# Sequence Changes at the Interface Between a Three-Helix Minibinder and a Bacterial HU Family Protein

The target is an HU family DNA-binding protein from Bacteria, one of a class of small, basic proteins that bind and bend DNA. The sequence used may be one domain of it.

Target sequence: MKKAELIAKIADEAKIPRAAAERAINSFMKVVVEALKAGDKVSLPGFGTFMVAERAARKGRNPRTGEEIQIPAVKVPKFKIGKNLKEAVRS

The binder is a minibinder of 86 residues, built from three helices and a short strand.

Starting design: GNSSSSERLILKLILYIFLYALAQVAIEIAEENGLSKDEKIEVNVEFDGDTDEEIQSLFKGKTIKELKEVQDELEDKMIKIIEKMQ

Predicted starting complex, target first:
């Protein structure tokens, strides 16, 4: 519902057909998702970088018992905000 | 500073699109790994020395369901920005 309204407003602003705006937005999302799942970075100079860091499995301690535990490997999606976008958050 | 009001709105729109994409990546990775909708997902948003804690907090301690709610909020913000541009 809200996504469809967003697509329509983007299409009007860009003066392109709604179907084209929808395809562009969905394709951008798909490309970023697939690139990060494949271990690639998506860098947009000045705007930011999408990446995935893996934190390897390691040993830790249970804070309640003090027992050694295994901390499993985990993928952590990450976005480093670039200079141009930092200025936008100040408003 | 010297950016026009329209340029700041465009930059905000771009930021929210990117945060939306980040939420989508986090959801899909969690679903591929078989996390339940109640399990918390780690997502990292970094600033180079800046302190915009509101953006960092959008993703802290969120589940799949809550990340979808973040996406809905981002859609609302983007719609409002586009309306201001008209």
């Amino acid at each position: 519902m809200k996504k469809a309204e967003l697509i329509a407003k983007i299409a009007d602003e860009a003066k392109i057909p709604r179907a084209a705006a929808e395809r562009a937005i969905n394709s951008f999302m798909k490309v970023v998702v697939e690139a990060l799942k494949a271990g690639d970075k998506v860098s947009l100079p000045g705007f930011g970088t999408f990446m995935v860091a893996e934190r390897a499995a390691r040993k830790g301690r249970n804070p309640r018992t003090g027992e050694e535990i295994q901390i499993p490997a985990v993928k952590v999606p990450k976005f480093k905000i670039g200079k141009n976008l930092k200025e936008a958050v100040r408003s | 500073g010297n950016s026009s009001s329209s340029e700041r709105l465009i930059l905000k729109l771009i930021l929210y699109i990117f945060l939306y994409a980040l939420a989508q990546v986090a959801i899909e990775i969690a679903e591929e790994n078989g996390l339940s909708k109640d399990e918390k997902i780690e997502v990292n948003v970094e600033f180079d020395g800046d302190t915009d804690e509101e953006i960092q907090s959008l993703f802290k301690g969120k589940t799949i369901k809550e990340l979808k709610e973040v996406q809905d909020e981002l859609e609302d913000k983007m719609i409002k920005i586009i309306e201001k541009m008209q």

All structures here are computed, and each verdict on binding is likewise a model's prediction, with no measurement behind it.

The starting design lies along the target through three elements. Its long first helix covers a greasy surface, where the binder's F18 sits among the target's F28, L44, F47, F50, F79 and L85, and the binder's L22 and V25 extend the contact to P77, V33 and L36. Its strand runs beside a target strand: the binder's N44 and E46 form backbone hydrogen bonds with the target's P77, F79 and I81, while the side chain of E46 makes a salt bridge with K78. Its third helix rests on the start of the target chain, with the binder's M78 and I79 against L6, and with D76 and E83 paired to the lysines K2 and K9. The target surface is thus nonpolar at its center and rich in lysine around it.

Each variant below is compared with the working design, meaning the best design so far, which at first is the starting design.

## 1. E75→D

The binder is altered by E75→D. Its predicted grip on the target is thereby greatly loosened. In the working design, E75 lies on the third helix against the target's K2 and K3, and its side chain hydrogen-bonds to the backbone of K3. With D75 the model finds no dependable placement for the binder, so the new contacts cannot be read. Aspartate keeps the negative charge but is shorter, and may reach the lysines less well, although that alone hardly accounts for so large a drop. E75 stays.

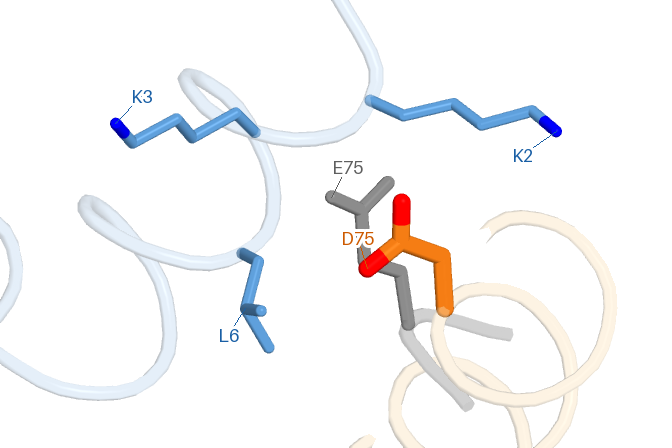
Close-up of E75→D, with the old side chain gray, the new one orange and the target's K2, K3 and L6 blue. Each close-up shows one of several predicted models, with close polar atoms joined by dashes; the text counts only contacts that most of the models share.

## 2. A26→R + E28→M + D50→F

A26→R + E28→M + D50→F leaves the binder a far weaker binder, according to the model. Beforehand, A26 only grazes the target's P77, E28 lies against V33, and D50, in a loop, comes just within reach of K86. Afterwards the complex is not placed reliably, and no contact can be trusted. The edits remove two negative charges from a binder that faces many lysines, which may contribute, but nothing here separates the three. None is carried forward.

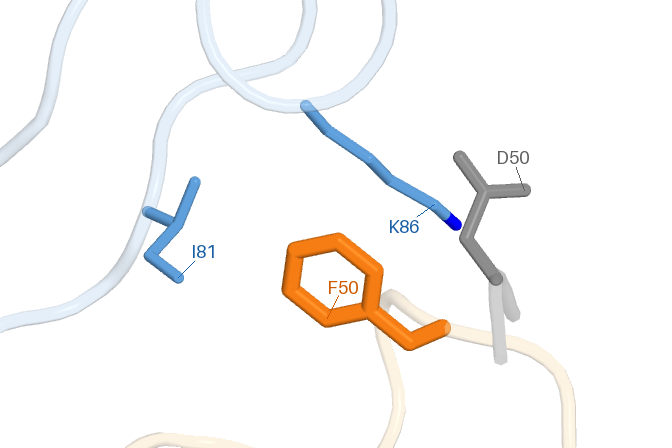
Close-up of D50→F, one of the three edits, with the old side chain gray, the new one orange and the target's I81 and K86 blue.

## 3. E46→N

E46→N is predicted to be strongly unfavorable for binding. E46 sits on the binder's strand, where its side chain lies along the target's K78 and K80 and forms a salt bridge with K78, while its backbone bonds with F79 and I81. The model gives no trustworthy pose for N46. Asparagine is shorter and uncharged, so it cannot replace the salt bridge, and this is a plausible part of the loss. The working design keeps E46.

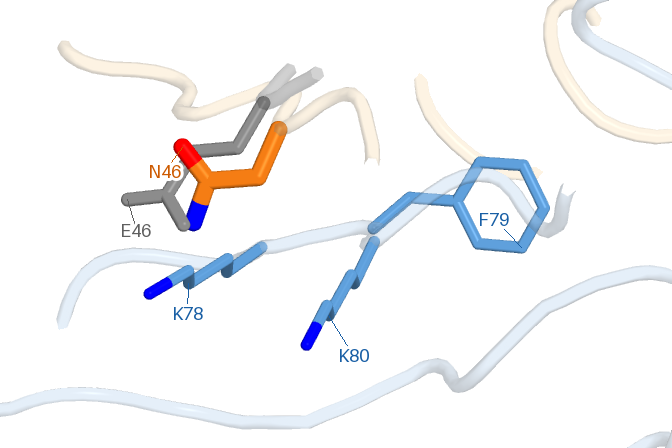
Close-up of E46→N, with the old side chain gray, the new one orange and the target's K78, F79 and K80 blue.

## 4. I14→V

The predicted binding call for I14→V against the target is no change. I14, on the first helix, touches the target's F47 and L85; the smaller V14 keeps L85 but gives up F47. The backbone hydrogen bond from the binder's D48 to K86 also disappears. Valine is still nonpolar, which probably suits this greasy patch well enough to offset the lost contact. The working design remains as it was, with I14.

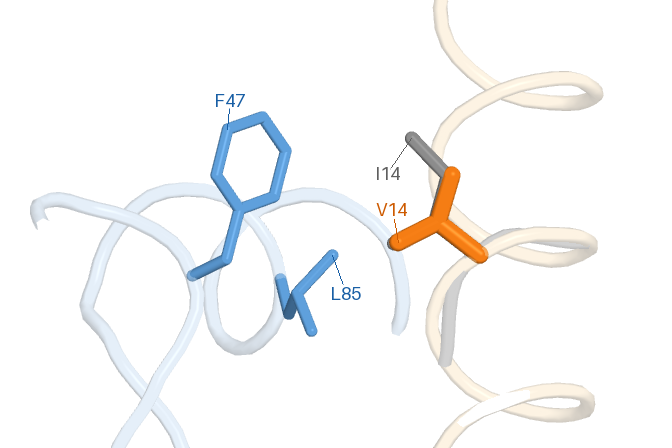
Close-up of I14→V, with the old side chain gray, the new one orange and the target's F47 and L85 blue.

## 5. E75→I

The binder is altered by E75→I. Its predicted grip on the target is thereby greatly tightened. E75 touches K2 and K3 and bonds to the backbone of K3; I75 gives up that bond but lies against K2, K3 and also L6. The D48 backbone bond to K86 is lost as well. A likely reason is that a nonpolar side chain gains from meeting L6, next to the nonpolar parts of the lysine chains. Since this variant also lacks the bond to K3, losing that bond cannot by itself explain the failure of D75. I75 enters the working design.

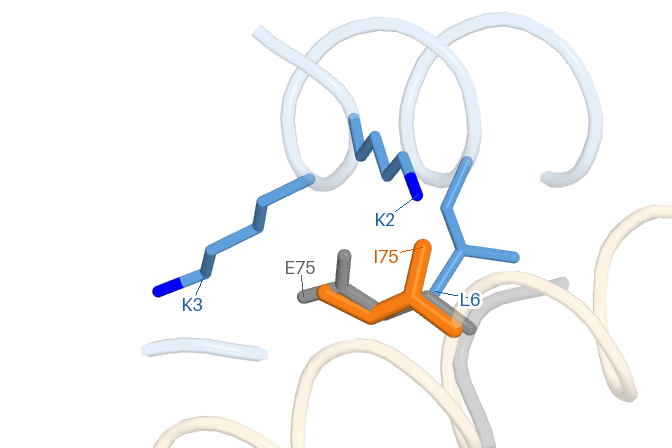
Close-up of E75→I, with the old side chain gray, the new one orange and the target's K2, K3 and L6 blue.

## 6. F47→M

F47→M leaves the binder an equally good binder, as far as the model can tell. The binder's own F47, in the loop after its strand, rests on the target's I81 and K86, and M47 rests on the same two residues. Both side chains are large and nonpolar, so the swap probably preserves what matters here, and an aromatic ring seems unnecessary. F47 is retained.

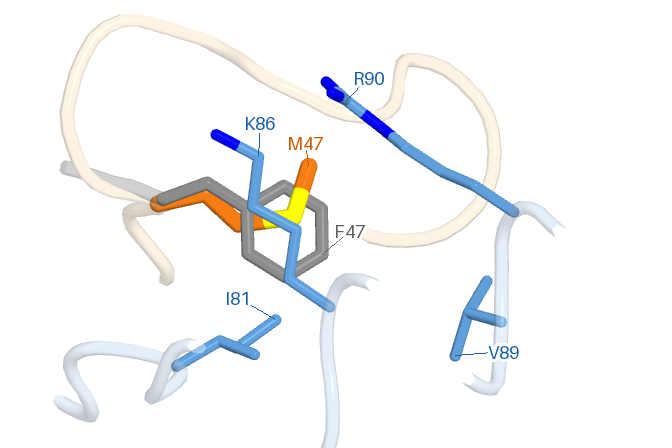
Close-up of the binder's F47→M, with the old side chain gray, the new one orange and the target's I81, K86, V89 and R90 blue.

## 7. I17→W

I17→W is predicted to be neutral for binding. I17, on the first helix, meets the target's F28. The much larger W17 keeps that contact and adds I25. The extra nonpolar contact would be expected to help, yet no net gain appears, and the contacts do not show what cancels it. I17 stays in the working design.

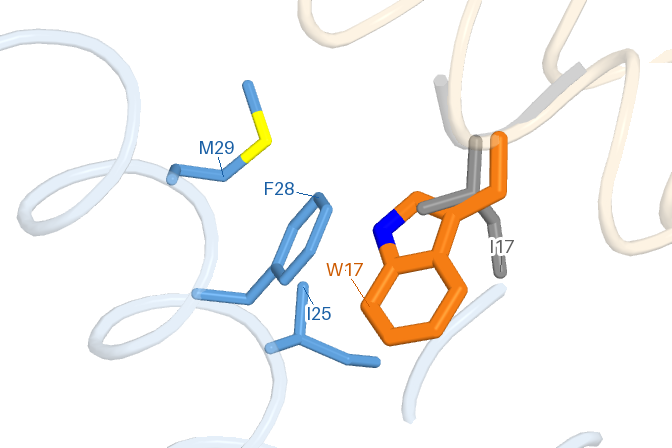
Close-up of I17→W, with the old side chain gray, the new one orange and the target's I25, F28 and M29 blue.

## 8. R8→M + E46→N + M85→S

The predicted binding call for R8→M + E46→N + M85→S against the target is a loss. R8 moves from touching S91 to M8 touching A88. N46 still lies along K78 and K80 and keeps its backbone bonds with F79 and I81, but the salt bridge with K78 is gone. S85 only grazes E13, which M85 had covered. Elsewhere, the binder's V45 leaves I81 and its F47 leaves K86. The missing salt bridge is a reasonable suspect, since E46→N alone also fares badly, but the shares of the three edits remain unknown. All three are dropped.

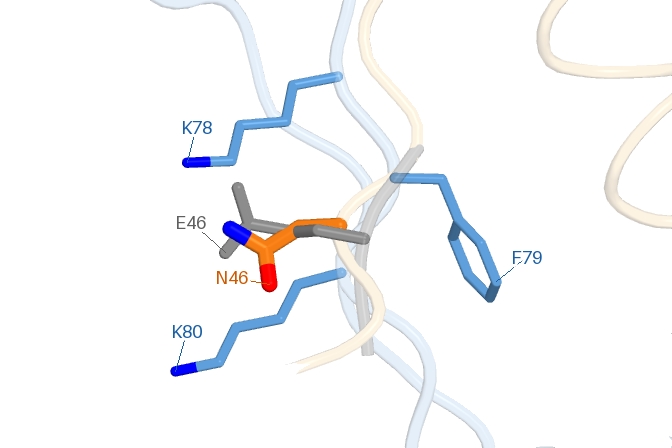
Close-up of E46→N, one of the three edits, with the old side chain gray, the new one orange and the target's K78, F79 and K80 blue.

## 9. Q24→E

The binder is altered by Q24→E. Its grip on the target is thereby kept as it was, in the model's estimate. Q24 lies on the first helix against the target's M29 and V33, and E24 touches the same pair. The two side chains are nearly the same size, and neither neighbor is charged, so the new negative charge probably finds little to attract or repel it. Q24 is kept.

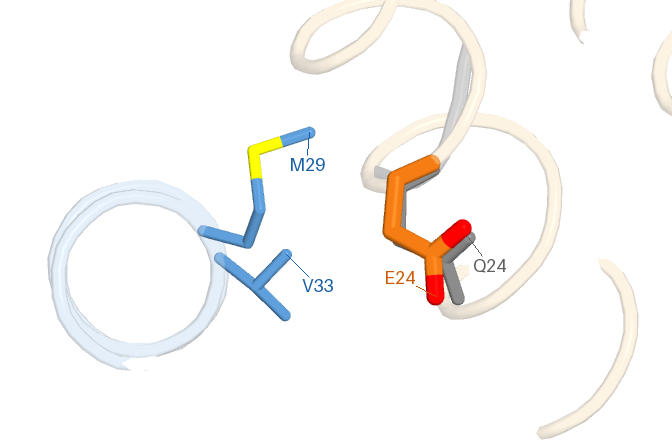
Close-up of Q24→E, with the old side chain gray, the new one orange and the target's M29 and V33 blue.

## 10. S6→R + I17→F + N33→Q

S6→R + I17→F + N33→Q leaves the binder a stronger binder, by the model's prediction. S6 has no steady contact with the target, whereas R6 forms a salt bridge with E13. F17 keeps the contact of I17 with F28 and adds I25 and M29. N33 touches nothing steadily, and Q33 only brushes K75. One salt bridge, between the binder's E32 and K37, is lost. The new charge pair and the wider nonpolar contact both look helpful, but the edits are not tested apart. All three join I75 in the working design.

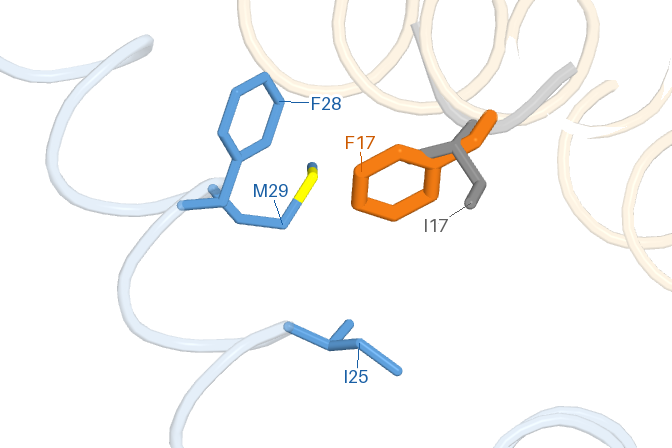
Close-up of I17→F, one of the three edits, with the old side chain gray, the new one orange and the target's I25, F28 and M29 blue.

## 11. R6→N + E42→F + V45→W

R6→N + E42→F + V45→W is predicted to be strongly unfavorable for binding. In the working design R6 pairs with the target's E13, E42 forms a salt bridge with R55 and touches V76, and V45 rests on I81. With the edits in place the model offers no reliable pose. Two charged partners are replaced by residues that cannot form salt bridges, which may weaken the edges of the interface, while the effect of the bulkier W45 cannot be singled out. The working design keeps R6, E42 and V45.

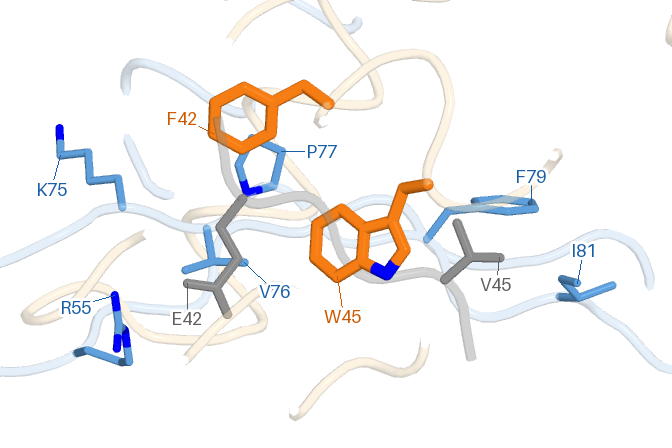
Close-up of E42→F and V45→W, two of the three edits, with the variant laid onto the earlier design's pose, the old side chains gray, the new ones orange and the target's R55, K75, V76, P77, F79 and I81 blue.

## 12. Y20→E

The predicted binding call for Y20→E against the target is a loss. Y20, on the first helix, lies against the target's M29, and E20 hardly reaches it. The surroundings shift too: the binder's F17 leaves M29, L11 leaves A88 and K12 leaves V89, while L15 gains I81 and I55 gains V89. Replacing a large aromatic ring with a charged chain probably costs nonpolar contact at M29. Y20 remains.

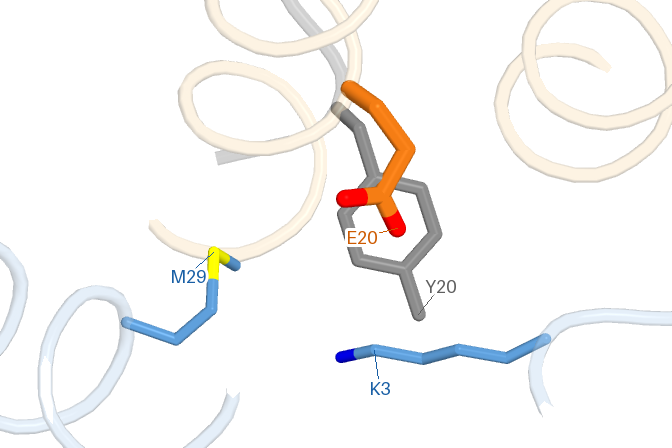
Close-up of Y20→E, with the old side chain gray, the new one orange and the target's K3 and M29 blue.

## 13. E83→D

The binder is altered by E83→D. Its predicted grip on the target is thereby kept as it was. E83, on the third helix, forms a salt bridge with K9 and lies along it, but also sits near the like-charged E5. The shorter D83 retains the salt bridge and loses both the broader contact and the closeness to E5. Keeping the charge pair is probably what counts. E83 stays.

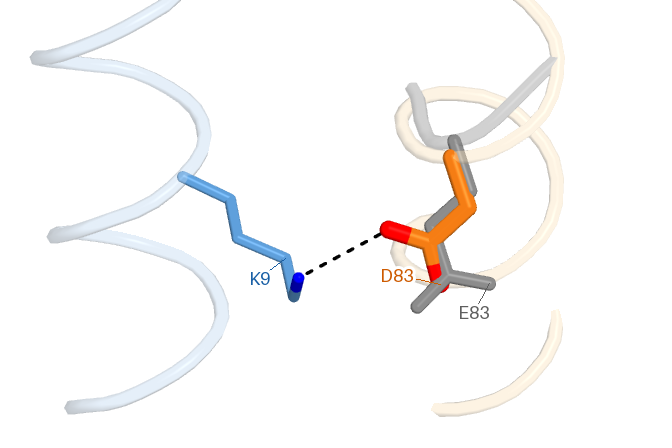
Close-up of E83→D, with the old side chain gray, the new one orange and the target's K9 blue.

## 14. Q24→H + V25→A + E83→D

Q24→H + V25→A + E83→D leaves the binder an equally good binder in the model's view. H24 still touches M29, and D83 still pairs with K9. A25 keeps V33 but loses L36 and P77, as expected of a smaller side chain. Among other shifts, the binder's I29 gains L36, which may partly compensate, while the salt bridge between its E28 and K37 is lost. The working design does not change.

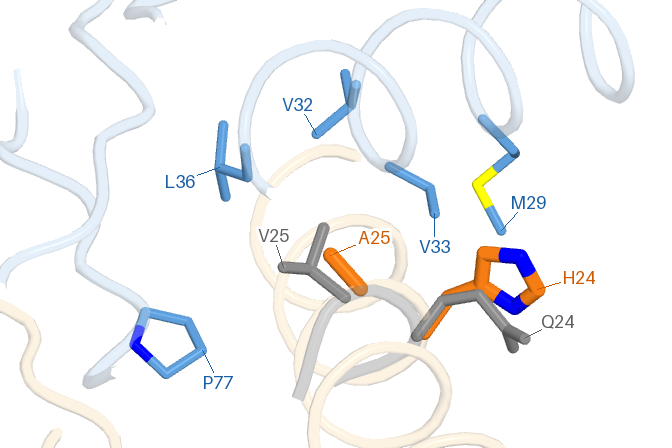
Close-up of V25→A and Q24→H, two of the three edits, with the old side chains gray, the new ones orange and the target's M29, V32, V33, L36 and P77 blue.

## 15. R6→K + N44→S + D52→P

R6→K + N44→S + D52→P is predicted to be neutral for binding. K6 keeps the salt bridge with E13, as its positive charge allows. S44 keeps the backbone bonds with P77 and F79 and the contact with K78. P52 loses the contact with I81 and the salt bridge with K86, touching V89 instead, while the binder's R8 gains a salt bridge with E87. That new pair may offset the lost one. R6, N44 and D52 are retained.

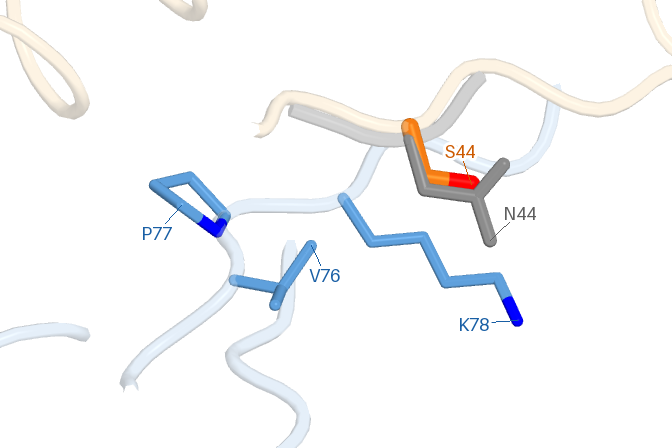
Close-up of N44→S, one of the three edits, with the old side chain gray, the new one orange and the target's V76, P77 and K78 blue.

## 16. E7→R

The predicted binding call for E7→R against the target is no change. E7, near the start of the first helix, has no steady contact, while R7 forms a salt bridge with the target's E87. Nearby contacts rearrange: L15 gains I81 and I55 gains V89, but D52 leaves I81 and L11 leaves A88. The new charge pair brings no visible net benefit, perhaps because these losses offset it. E7 stays.

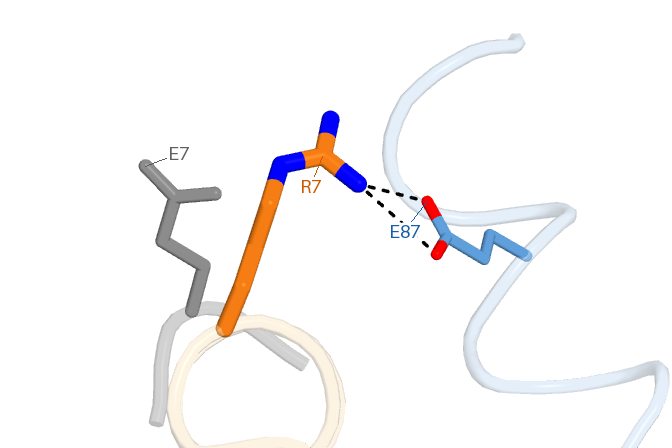
Close-up of E7→R, with the old side chain gray, the new one orange and the target's E87 blue.

## 17. L19→P

The binder is altered by L19→P. Its predicted grip on the target is thereby greatly loosened. L19 itself only skims F79, and P19 has no steady contact, so the direct loss is small. The wider change is not: I14 leaves L85, F17 and F18 both leave F28, and R6 ends up near the like-charged K15. Proline fits poorly in the middle of a helix, so a disturbed first helix is the likely cause. L19 is kept.

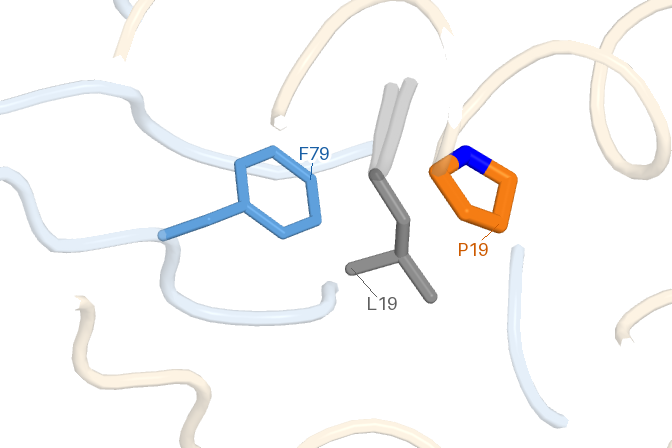
Close-up of L19→P, with the old side chain gray, the new one orange and the target's F79 blue.

## 18. L11→P + F17→N + L19→M

L11→P + F17→N + L19→M leaves the binder a weaker binder, the model predicts. P11 keeps A88 and exchanges L85 for V89. N17 only grazes F28 and loses I25 and M29, whereas M19 touches F79 more fully than L19 did. The small polar N17 probably suits this greasy patch poorly, and proline may strain the helix, but the two effects cannot be separated. None of the edits is carried forward.

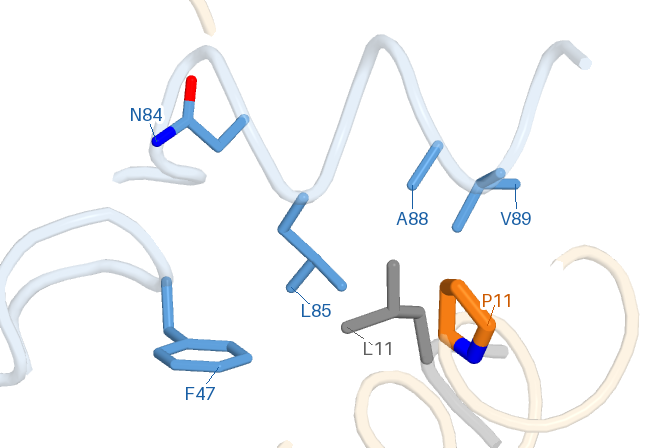
Close-up of L11→P, one of the three edits, with the old side chain gray, the new one orange and the target's F47, N84, L85, A88 and V89 blue.

## 19. G1→S

G1→S is predicted to be neutral for binding. G1 lies in the loose start of the binder chain and touches nothing on the target, and neither does S1. With no contact before or after, a small polar replacement has little to act on. G1 stays.

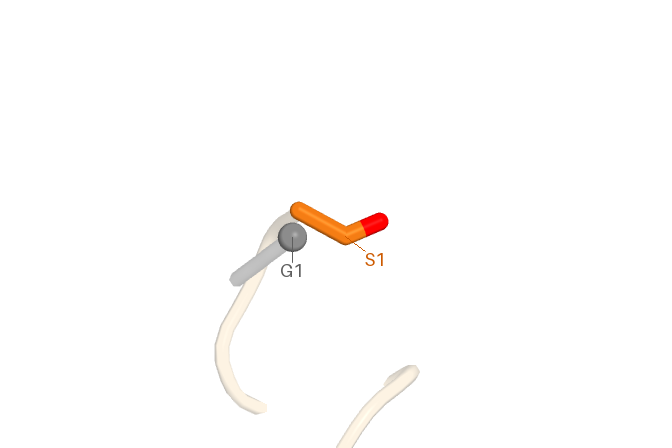
Close-up of G1→S, with the old side chain gray and the new one orange, and no target residue close enough to be drawn.

## The final design

The best design overall is the working design as it stands after S6→R + I17→F + N33→Q, which also carries E75→I. It is predicted to bind far better than the starting design.

Final design: GNSSSRERLILKLILYFFLYALAQVAIEIAEEQGLSKDEKIEVNVEFDGDTDEEIQSLFKGKTIKELKEVQDELIDKMIKIIEKMQ

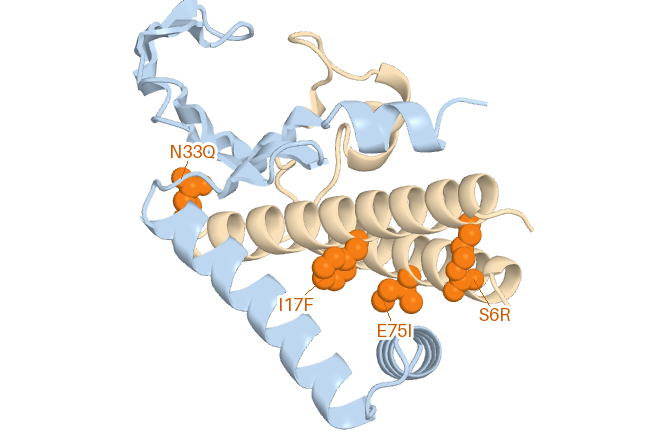
The whole final complex, with the target pale blue, the binder pale orange and the side chains that differ from the starting design shown as orange spheres.

## What this target wants from a binder

The predictions favor a nonpolar first helix laid over the target's greasy surface. The binder's F18 makes the broadest contact there, though no variant tests it. At position 17, isoleucine and tryptophan score alike and phenylalanine belongs to an improved combination, while asparagine appears in a weakened one. Position 20 favors tyrosine over glutamate. Position 14 accepts valine, and position 24 accepts glutamate. Proline is best avoided at position 19, and is suspect at position 11.

On the strand, the predictions favor glutamate at position 46, facing K78; asparagine fails there alone and appears in a weaker combination. Backbone pairing with P77, F79 and I81 accompanies it, and persists when N44 becomes serine.

On the third helix, position 75 gives the clearest lesson: isoleucine, which reaches L6 as well as K2 and K3, is strongly preferred to glutamate, and aspartate is worse still. A lysine nearby does not always call for an acid. At position 83, however, either acid keeps the salt bridge with K9 and serves equally well.

At the edges, a positive charge at position 6 can pair with E13, and lysine does so as well as arginine, but its own benefit is never isolated. An added salt bridge is no guarantee of a gain, as E7→R shows. Replacing E42 and V45 with large aromatics is best avoided, with the caution that those edits were tried only together and alongside the loss of R6.